The target is the ribonuclease VapC from Bacillales: MSRGYLLDTNIAIAILTNESNVIDFIQQASRDKMPIYFSAITVSEVFAGLKHEEQLLAEKLFTSKRCIDVTSEIAKLAGTLRRNFKRKGRKLKTPDALIIETASVHELTLVSRDSDMKSVEQELDIPRLNIDAN

The starting design is a 75-residue minibinder: QEEEEEEEEAEKILDFLERMFPIFRNLNRIVRRRRRRNGGGDDDELAKIAKFIKYLMILLVILALEVVENAIEQQ

Here is the predicted structure of the unmutated complex.
């Protein structure tokens, strides 16, 4: 059983832009008592594109309780994952590999909407949820 | 019994938040509709209201996250 959800960067942005399907997802996760987490990679990516009006809300969203640091263990696993994909003729970007291995190490379900993650999910041992499915 | 009461309190908070999201979503829809009807340029006040409703909805999301986190921390 998953210990919670790890939301990728596009989902974090969708929260800050008030997308209704993401709001509905979070309401359901709360009913299921599933905690929500973000990788430090996602925090960095969101802050790089953050608008002035989003600053205060982003600070409240990315408290330390919800943010998972990139450890050396996660970094090594992400590098190995990228090498394995390269051997198969596929490209996996470093931020994605770090987020995937964060979910793996912490036993979380990865939540995304990126079609690249859909193809990667079929070759991974971690559960993934596509928030736009249906 | 004390654990049961704490879980019931968390559920009541989540029920309240669940009721509030549709209300704010509908208010936001009404404000955006009126803003489009007025052309957008003369109604800086409607733009401020739409932004405030959006801000409140995001704060409600954050509160829902806090409720779950607090429940887990007490285990």
């Amino acid at each position: 059983m998953s210990r919670g959800y790890l939301l990728d960067t596009n989902i974090a942005i969708a929260i800050l832009t008030n997308e209704s399907n993401v709001i509905d997802f979070i309401q359901q996760a709360s009913r299921d008592k599933m905690p929500i987490y973000f990788s430090a990679i996602t925090v960095s990516e969101v802050f790089a594109g953050l608008k002035h009006e989003e600053q205060l809300l982003a600070e409240k969203l990315f408290t330390s309780k919800r943010c998972i640091d990139v450890t050396s263990e996660i970094a090594k696993l992400a590098g190995t994952l990228r090498r394995n994909f390269k051997r198969k003729g596929r490209k996996l970007k470093t931020p994605d590999a770090l987020i995937i291995e964060t979910a793996s190490v912490h036993e979380l379900t990865l939540v995304s909407r990126d079609s690249d993650m859909k193809s990667v999910e079929q070759e991974l041992d971690i559960p993934r949820l596509n928030i736009d499915a249906n | 019994q004390e654990e049961e009461e704490e879980e019931e309190e968390a559920e009541k908070i989540l029920d309240f938040l669940e009721r509030m999201f549709p209300i704010f979503r509908n208010l936001n829809r009404i404000v955006r509709r009126r803003r489009r009807r007025n052309g957008g340029g003369d109604d800086d006040e409607l733009a401020k209201i739409a932004k405030f409703i959006k801000y409140l909805m995001i704060l409600l999301v954050i509160l829902a996250l806090e409720v779950v986190e607090n429940a887990i921390e007490q285990q």

The site is a largely helical surface of the target, where hydrophobic Leu16, Ile23, Ile26, Ile36, Leu57 and Leu61 lie among polar residues such as Asn18, Gln27, Arg31, Lys33, Lys65 and Arg66. The binder meets it with two helices, the second making most of the contacts. All structures and binding effects here are predictions and may be mistaken. Every swap is made in the binder, on the running best.

What happens with Glu18Ser/Ile62Gly? Result: Predicted affinity falls sharply, and the variant cannot be placed reliably on the target. Glu18 pairs with target Arg31, while Ile62 packs against target Lys60 and Leu61. Serine has no charge, and glycine has no side chain and tends to destabilize helices, so either swap could be responsible.

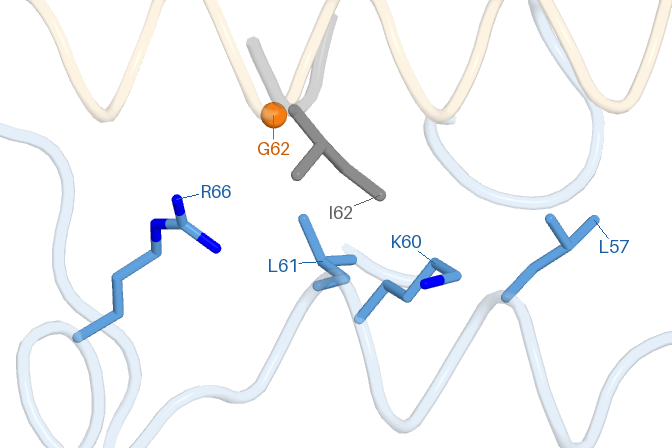
Ile62Gly beside target Lys60 and Leu61, with the old side chain gray, the new one orange and target residues blue. These views use one predicted model apiece and draw its polar contacts as dashes; the description keeps to bonds found in a majority of the models.

How does Tyr55Leu/Ile58Thr fare in the second helix? Result: It is computed to be unfavorable. Leu55 only grazes target Leu57, which the tyrosine packs against. Thr58 hydrogen-bonds to target Asn18 and keeps Leu57 but loses Leu16. New hydrogen bonds, here and elsewhere, apparently do not repay the thinner hydrophobic packing.

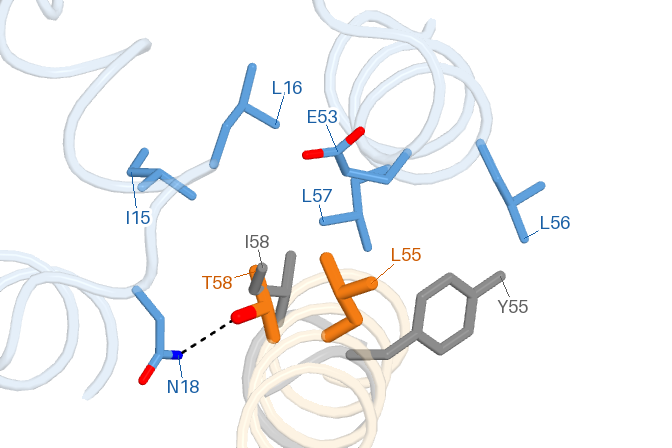
Tyr55Leu/Ile58Thr with target Leu16, Asn18 and Leu57.

What about Arg32Lys/Glu69Asp, which preserves both charges? Result: The pair is predicted to be very harmful, and no dependable binding arrangement emerges. Arg32 has no stable target contact, whereas Glu69 both packs and forms a salt bridge with target Arg66. Aspartate's shorter reach is a plausible cause, though the swaps are not tested separately.

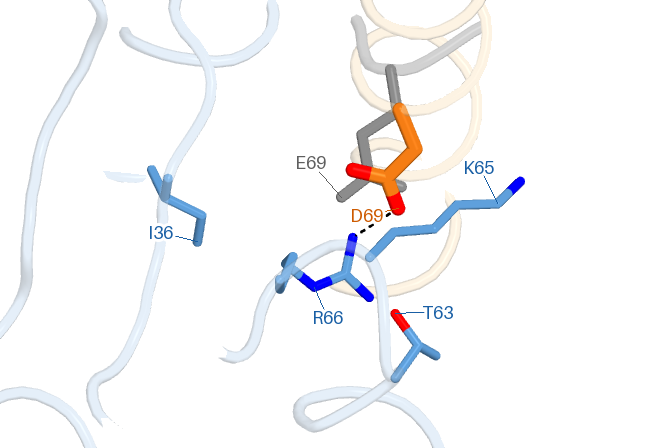
Glu69Asp near target Lys65 and Arg66.

Does Arg25Ser/Tyr55Phe make a difference? Result: Predicted affinity is essentially unchanged, and the starting design remains the running best. Ser25 gives up arginine's contact with target Ser20 and its salt bridge to Asp24. Phe55 keeps target Leu57 and adds Leu56. The effects may both be small, or may cancel.

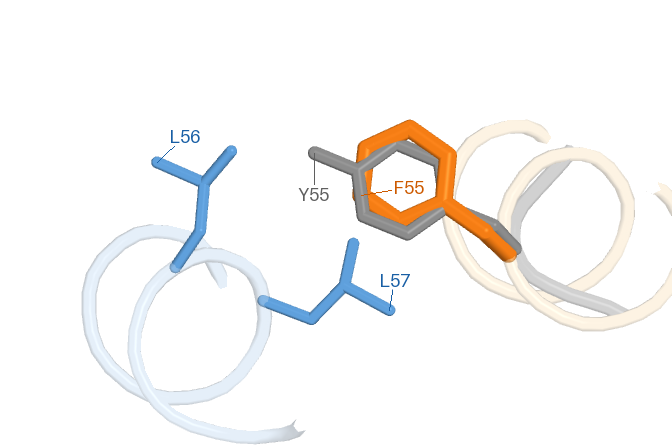
Tyr55Phe with target Leu56 and Leu57.

What comes of Glu18Phe/Leu65Met, one swap in each helix? Result: Predicted affinity rises, and this variant becomes the running best. Phe18 trades the salt bridge to target Arg31 for packing against Gln27 and Arg31, whose long side chains offer a ring some nonpolar surface. Flexible Met65 retains leucine's contacts with target Ile26, Ile36 and Arg66 and also reaches Leu61. Either change, or both, could supply the gain.

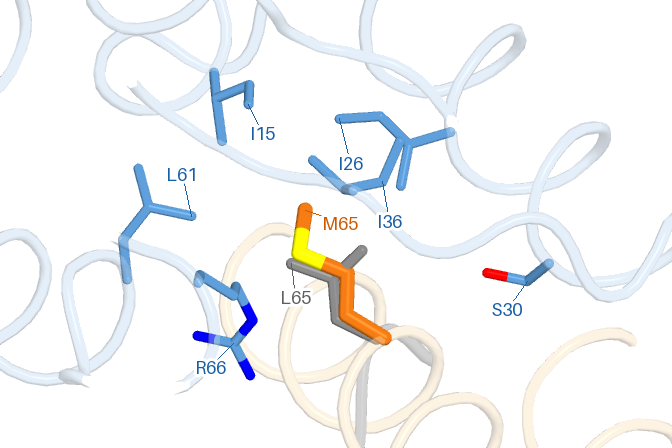
Leu65Met among target Ile26, Ile36, Leu61 and Arg66.

Does Ile72Leu matter, near the end of the second helix? Result: The swap is predicted to be harmless but brings no gain, so it is not kept. Both isomers rest on target Pro35, which seems indifferent to where the side chain branches.

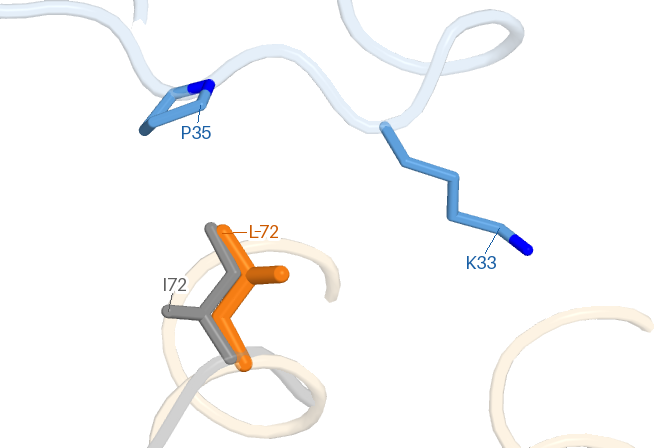
Ile72Leu beside target Lys33 and Pro35.

And Met57Gln/Val61Ile? Result: The pair is computed to be neutral and is left behind. Gln57 still lies against target Asn18 and adds a hydrogen bond to it. Ile61 covers target Ile23 and Ile26 just as valine does. Meanwhile binder Phe21 loses target Ile23 and binder Tyr55 loses target Leu56, perhaps offsetting any benefit.

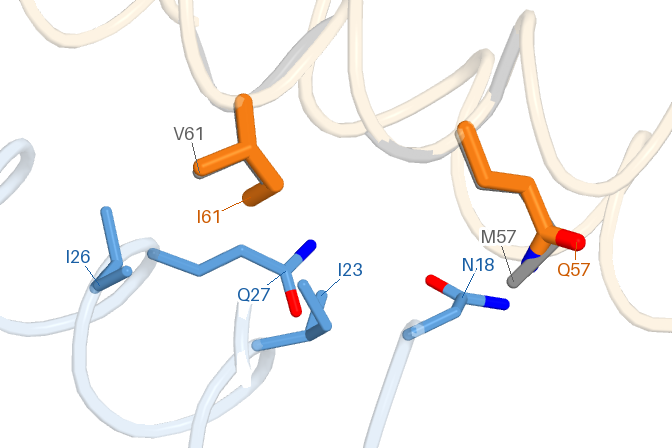
Met57Gln/Val61Ile with target Asn18, Ile23 and Ile26.

What does a single hydroxyl do, in Phe21Tyr? Result: It is predicted to be helpful, and Tyr21 joins the running best. The ring still packs against target Ile23 and Gln27, and the residue now hydrogen-bonds to target Asn18. Adding a polar bond without sacrificing packing probably explains the gain, which comes even though binder Arg25 loses its salt bridge to target Asp24.

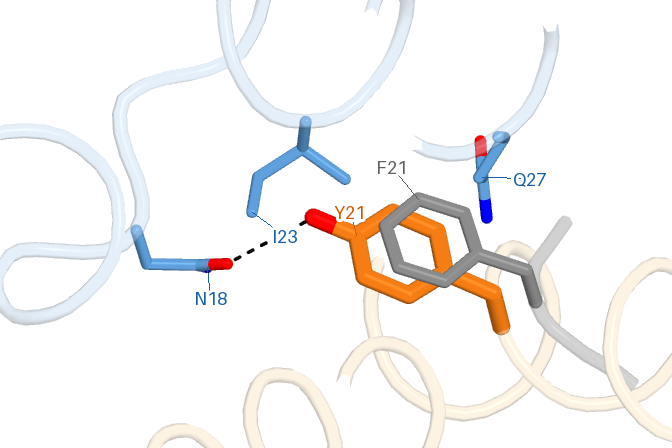
Phe21Tyr with target Asn18, Ile23 and Gln27.

How does the interface respond to Ile62Gln/Ala64His? Result: Predicted affinity falls steeply. Gln62 stays against target Lys60 and Leu61 and hydrogen-bonds to the backbone of Leu57. His64 packs on target Gln27 and bonds to Ser30, which alanine scarcely reaches. These added contacts do not explain the loss; the cost of burying polar groups where isoleucine and alanine sat might.

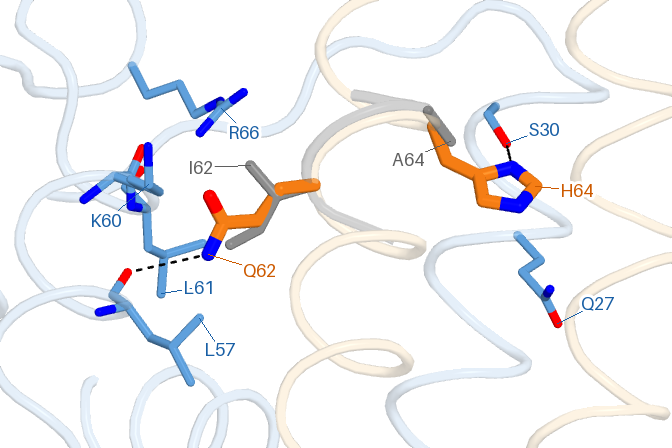
Ile62Gln/Ala64His with target Gln27, Ser30, Leu57, Lys60 and Leu61.

What follows from two new rings, Lys54Tyr/Met57Phe? Result: The variant is computed to be unfavorable. Tyr54 leaves target Thr17, keeps Asn18, reaches Ile23 and bonds to the backbone of Ile15. Phe57 moves from target Asn18 to Ile23. The binder shifts, with its Ile58 losing target Leu16 and Asn18 and its Phe18 losing target Arg31. The rings seem to gain their contacts at the expense of established ones.

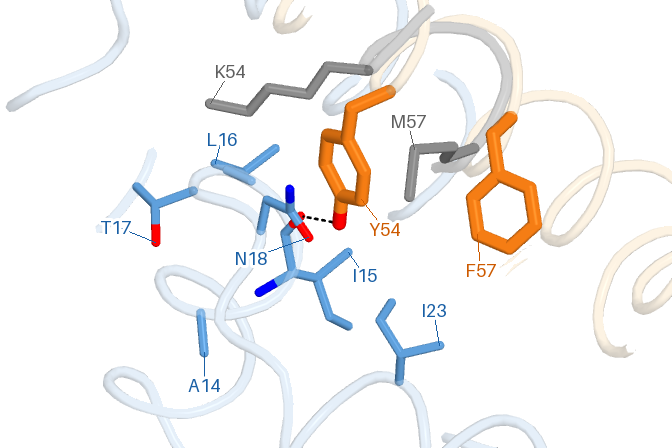
Lys54Tyr/Met57Phe near target Ile15, Thr17, Asn18 and Ile23.

What is the effect of Val61Ser/Met65Ala, in the middle of the interface? Result: It is predicted to be severely harmful. Ser61 hydrogen-bonds to target Gln27 but abandons Ile23 and Ile26. Ala65 touches only target Ile36, letting go of Ile26, Leu61 and Arg66. Together the small side chains probably leave the central hydrophobic patch poorly covered.

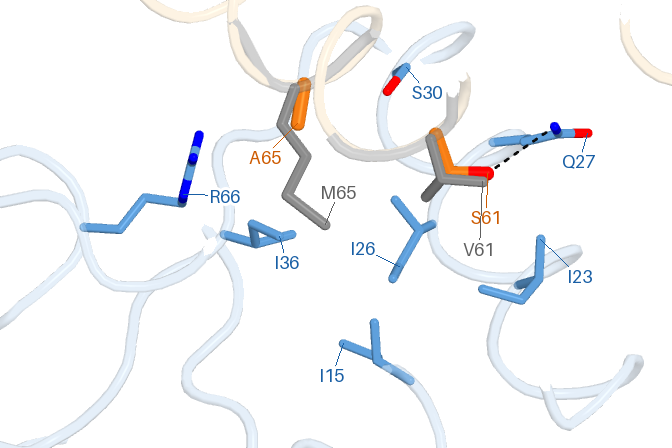
Val61Ser/Met65Ala with target Ile23, Ile26, Gln27 and Ile36.

Where does Phe18Trp/Val61Trp lead? Result: Predicted affinity falls by a wide margin. Trp18 keeps target Arg31 and bonds to Ser30 but loses Gln27. Trp61 now contacts Gln27 as well as target Ile23 and Ile26, and binder Tyr21 loses its hydrogen bond to target Asn18. Crowding by two large rings is a reasonable inference, though neither can be blamed individually.

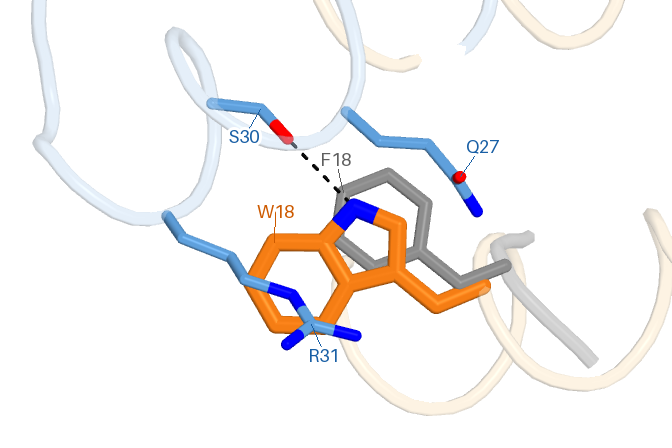
Phe18Trp beside target Gln27, Ser30 and Arg31.

How does Ile72Leu behave now that Tyr21 is present? Result: Predicted affinity again holds steady, and isoleucine stays. Leucine makes the same contact with target Pro35, so the two appear interchangeable in both backgrounds.

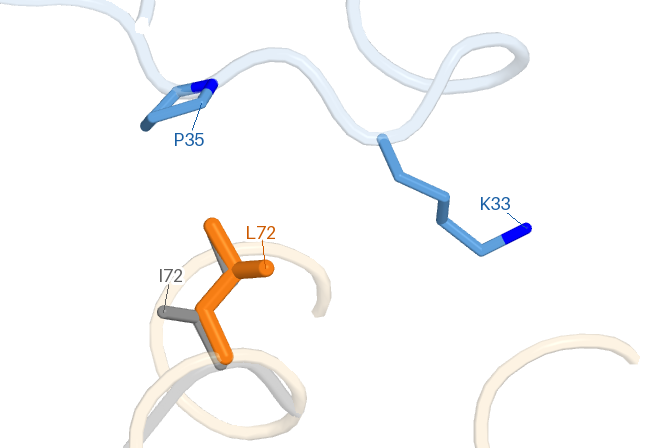
Ile72Leu with target Lys33 and Pro35.

What about Glu11Asp, in the first helix? Result: This swap is computed to be neutral and is not carried forward. The shorter acid preserves the salt bridge to target Lys33, perhaps because the flexible lysine can adjust. Binder Phe18 loses contact with target Ser30 at no evident cost.

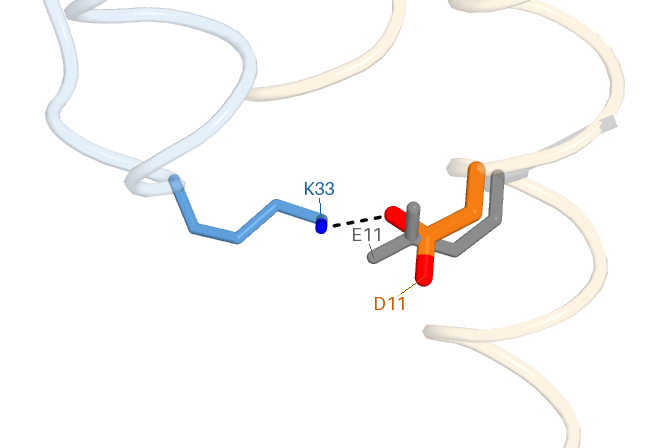
Glu11Asp next to target Lys33.

What does Tyr55Phe/Ala71Tyr do? Result: The combination is computed to be favorable, and both swaps enter the running best. Phe55 spans target Leu56 and Leu57, where tyrosine contacts only Leu57. Tyr71 packs against target Lys33 from a position that had no lasting contact, and binder Glu7 gains a salt bridge to that lysine. The earlier neutral variant with Phe55 hints that Tyr71 matters, but it also carried Arg25Ser, so the credit remains unassigned.

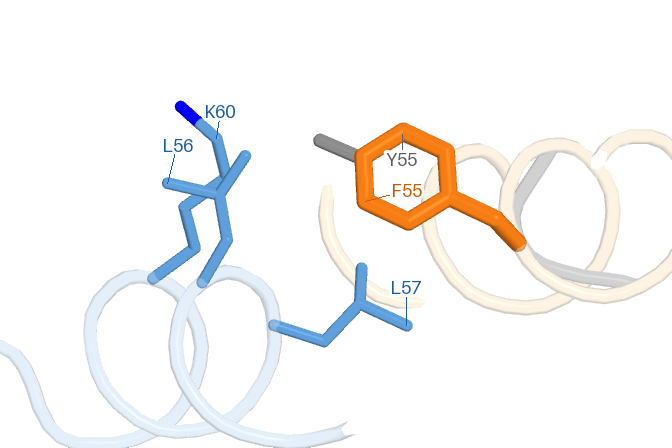
Tyr55Phe with target Leu56, Leu57 and Lys60.

Does Ala64Met/Glu66Asp change the picture? Result: Predicted affinity stays about level, so neither swap is kept. Met64 reaches target Gln27, where alanine only brushes Ser30. Asp66 turns a glancing contact with target Arg66 into a salt bridge. Such peripheral contacts may gain little over contact with water.

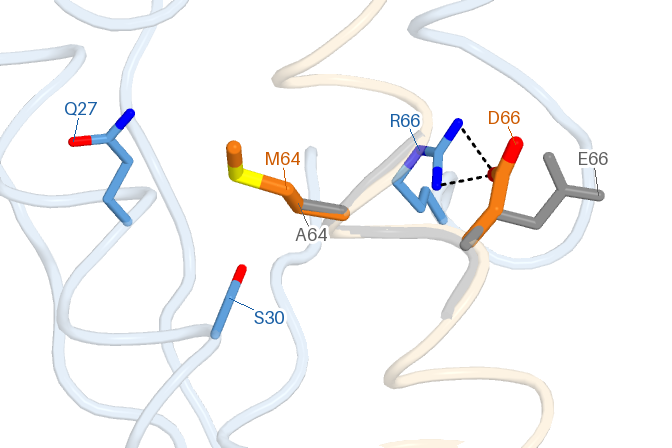
Ala64Met/Glu66Asp with target Gln27, Ser30 and Arg66.

And if the pairing is Ala64Met/Asn70Asp? Result: It is predicted to be harmless, with no advantage over the running best. Met64 again lies on target Gln27, and Asp70 forms a salt bridge with target Lys65, which asparagine hardly meets. Binder Glu73 already pairs with that lysine, possibly leaving little for another acid to add.

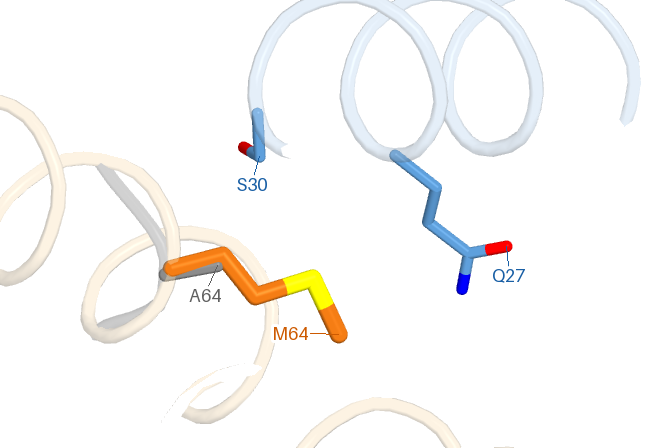
Ala64Met near target Gln27 and Ser30.

How does Gly41Glu/Ile58Val compare? Result: Predicted affinity barely moves, and the running best stands. Position 41, in the binder's loop, stays clear of the target either way. Val58 retains target Leu16, Asn18 and Leu57 and adds Ile15. Since similarly shaped threonine appeared in an unfavorable pair, nonpolar character may matter more here than exact size.

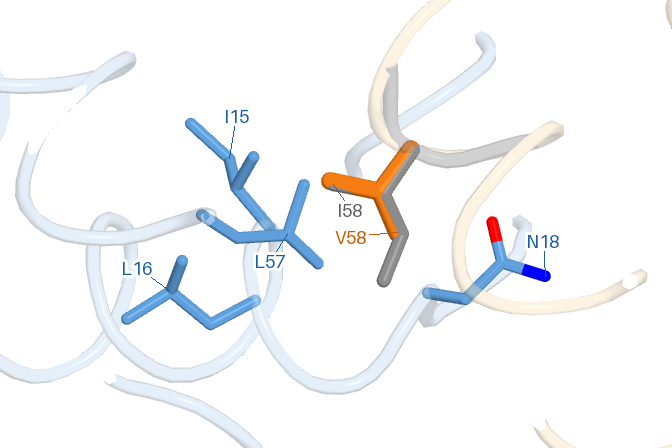
Ile58Val among target Ile15, Leu16, Asn18 and Leu57.

What happens with Met65Asn/Ile72Trp? Result: The pair is predicted to be harmful. Asn65 hydrogen-bonds to target Ser30 and the backbones of Met34 and Ile36, and packs on Pro35 and Ile36, but loses Ile26, Leu61 and Arg66. Trp72 leaves target Pro35 for Lys33, and binder Glu7 loses its bridge to that lysine. Once more, polar bonds seem a poor exchange for hydrophobic packing, although the tryptophan may share the blame.

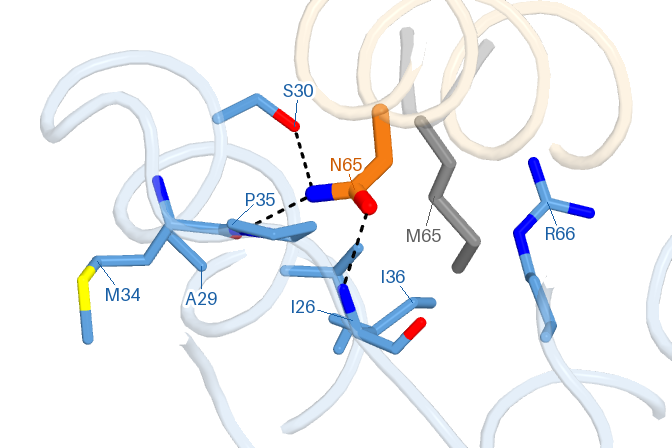
Met65Asn with target Ile26, Ser30, Met34, Pro35 and Ile36.

The best design overall carries Glu18Phe/Phe21Tyr/Tyr55Phe/Leu65Met/Ala71Tyr. Its predicted affinity is far above that of the start, and its interface is modelled with confidence: QEEEEEEEEAEKILDFLFRMYPIFRNLNRIVRRRRRRNGGGDDDELAKIAKFIKFLMILLVILAMEVVENYIEQQ

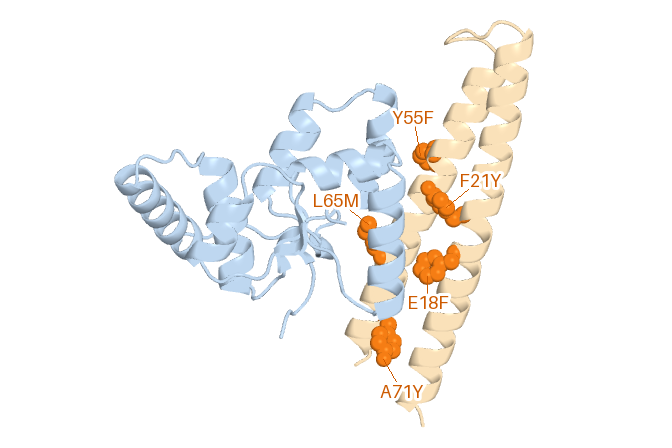
The final complex, with the target pale blue, the binder pale orange and side chains that differ from the start as orange spheres.

What, then, does this target want? The predictions favor a nonpolar stripe along the binder's second helix: isoleucine or valine at 58 against target Leu16 and Leu57, valine or isoleucine at 61 against Ile23 and Ile26, isoleucine at 62 against Lys60 and Leu61, and methionine at 65 reaching Ile26, Ile36 and Leu61. Isoleucine or leucine at 72 suits target Pro35.

Around that stripe, they favor aromatic rings: Phe18 on target Gln27 and Arg31, Phe55 on Leu56 and Leu57, Tyr71 on Lys33, and Tyr21 packing on Ile23 while bonding to Asn18. Only Tyr21 shows its benefit in isolation. Binder acids face target Lys33, Lys65 and Arg66, with Glu69 worth preserving, but further salt bridges at the edge add little.

The predictions, drawn mostly from paired swaps, argue against polar or tiny side chains at 58, 61, 62 and 65, tryptophans at 18 and 61 together, and paired rings at 54 and 57. They favor a new hydrogen bond when the packing around it is preserved.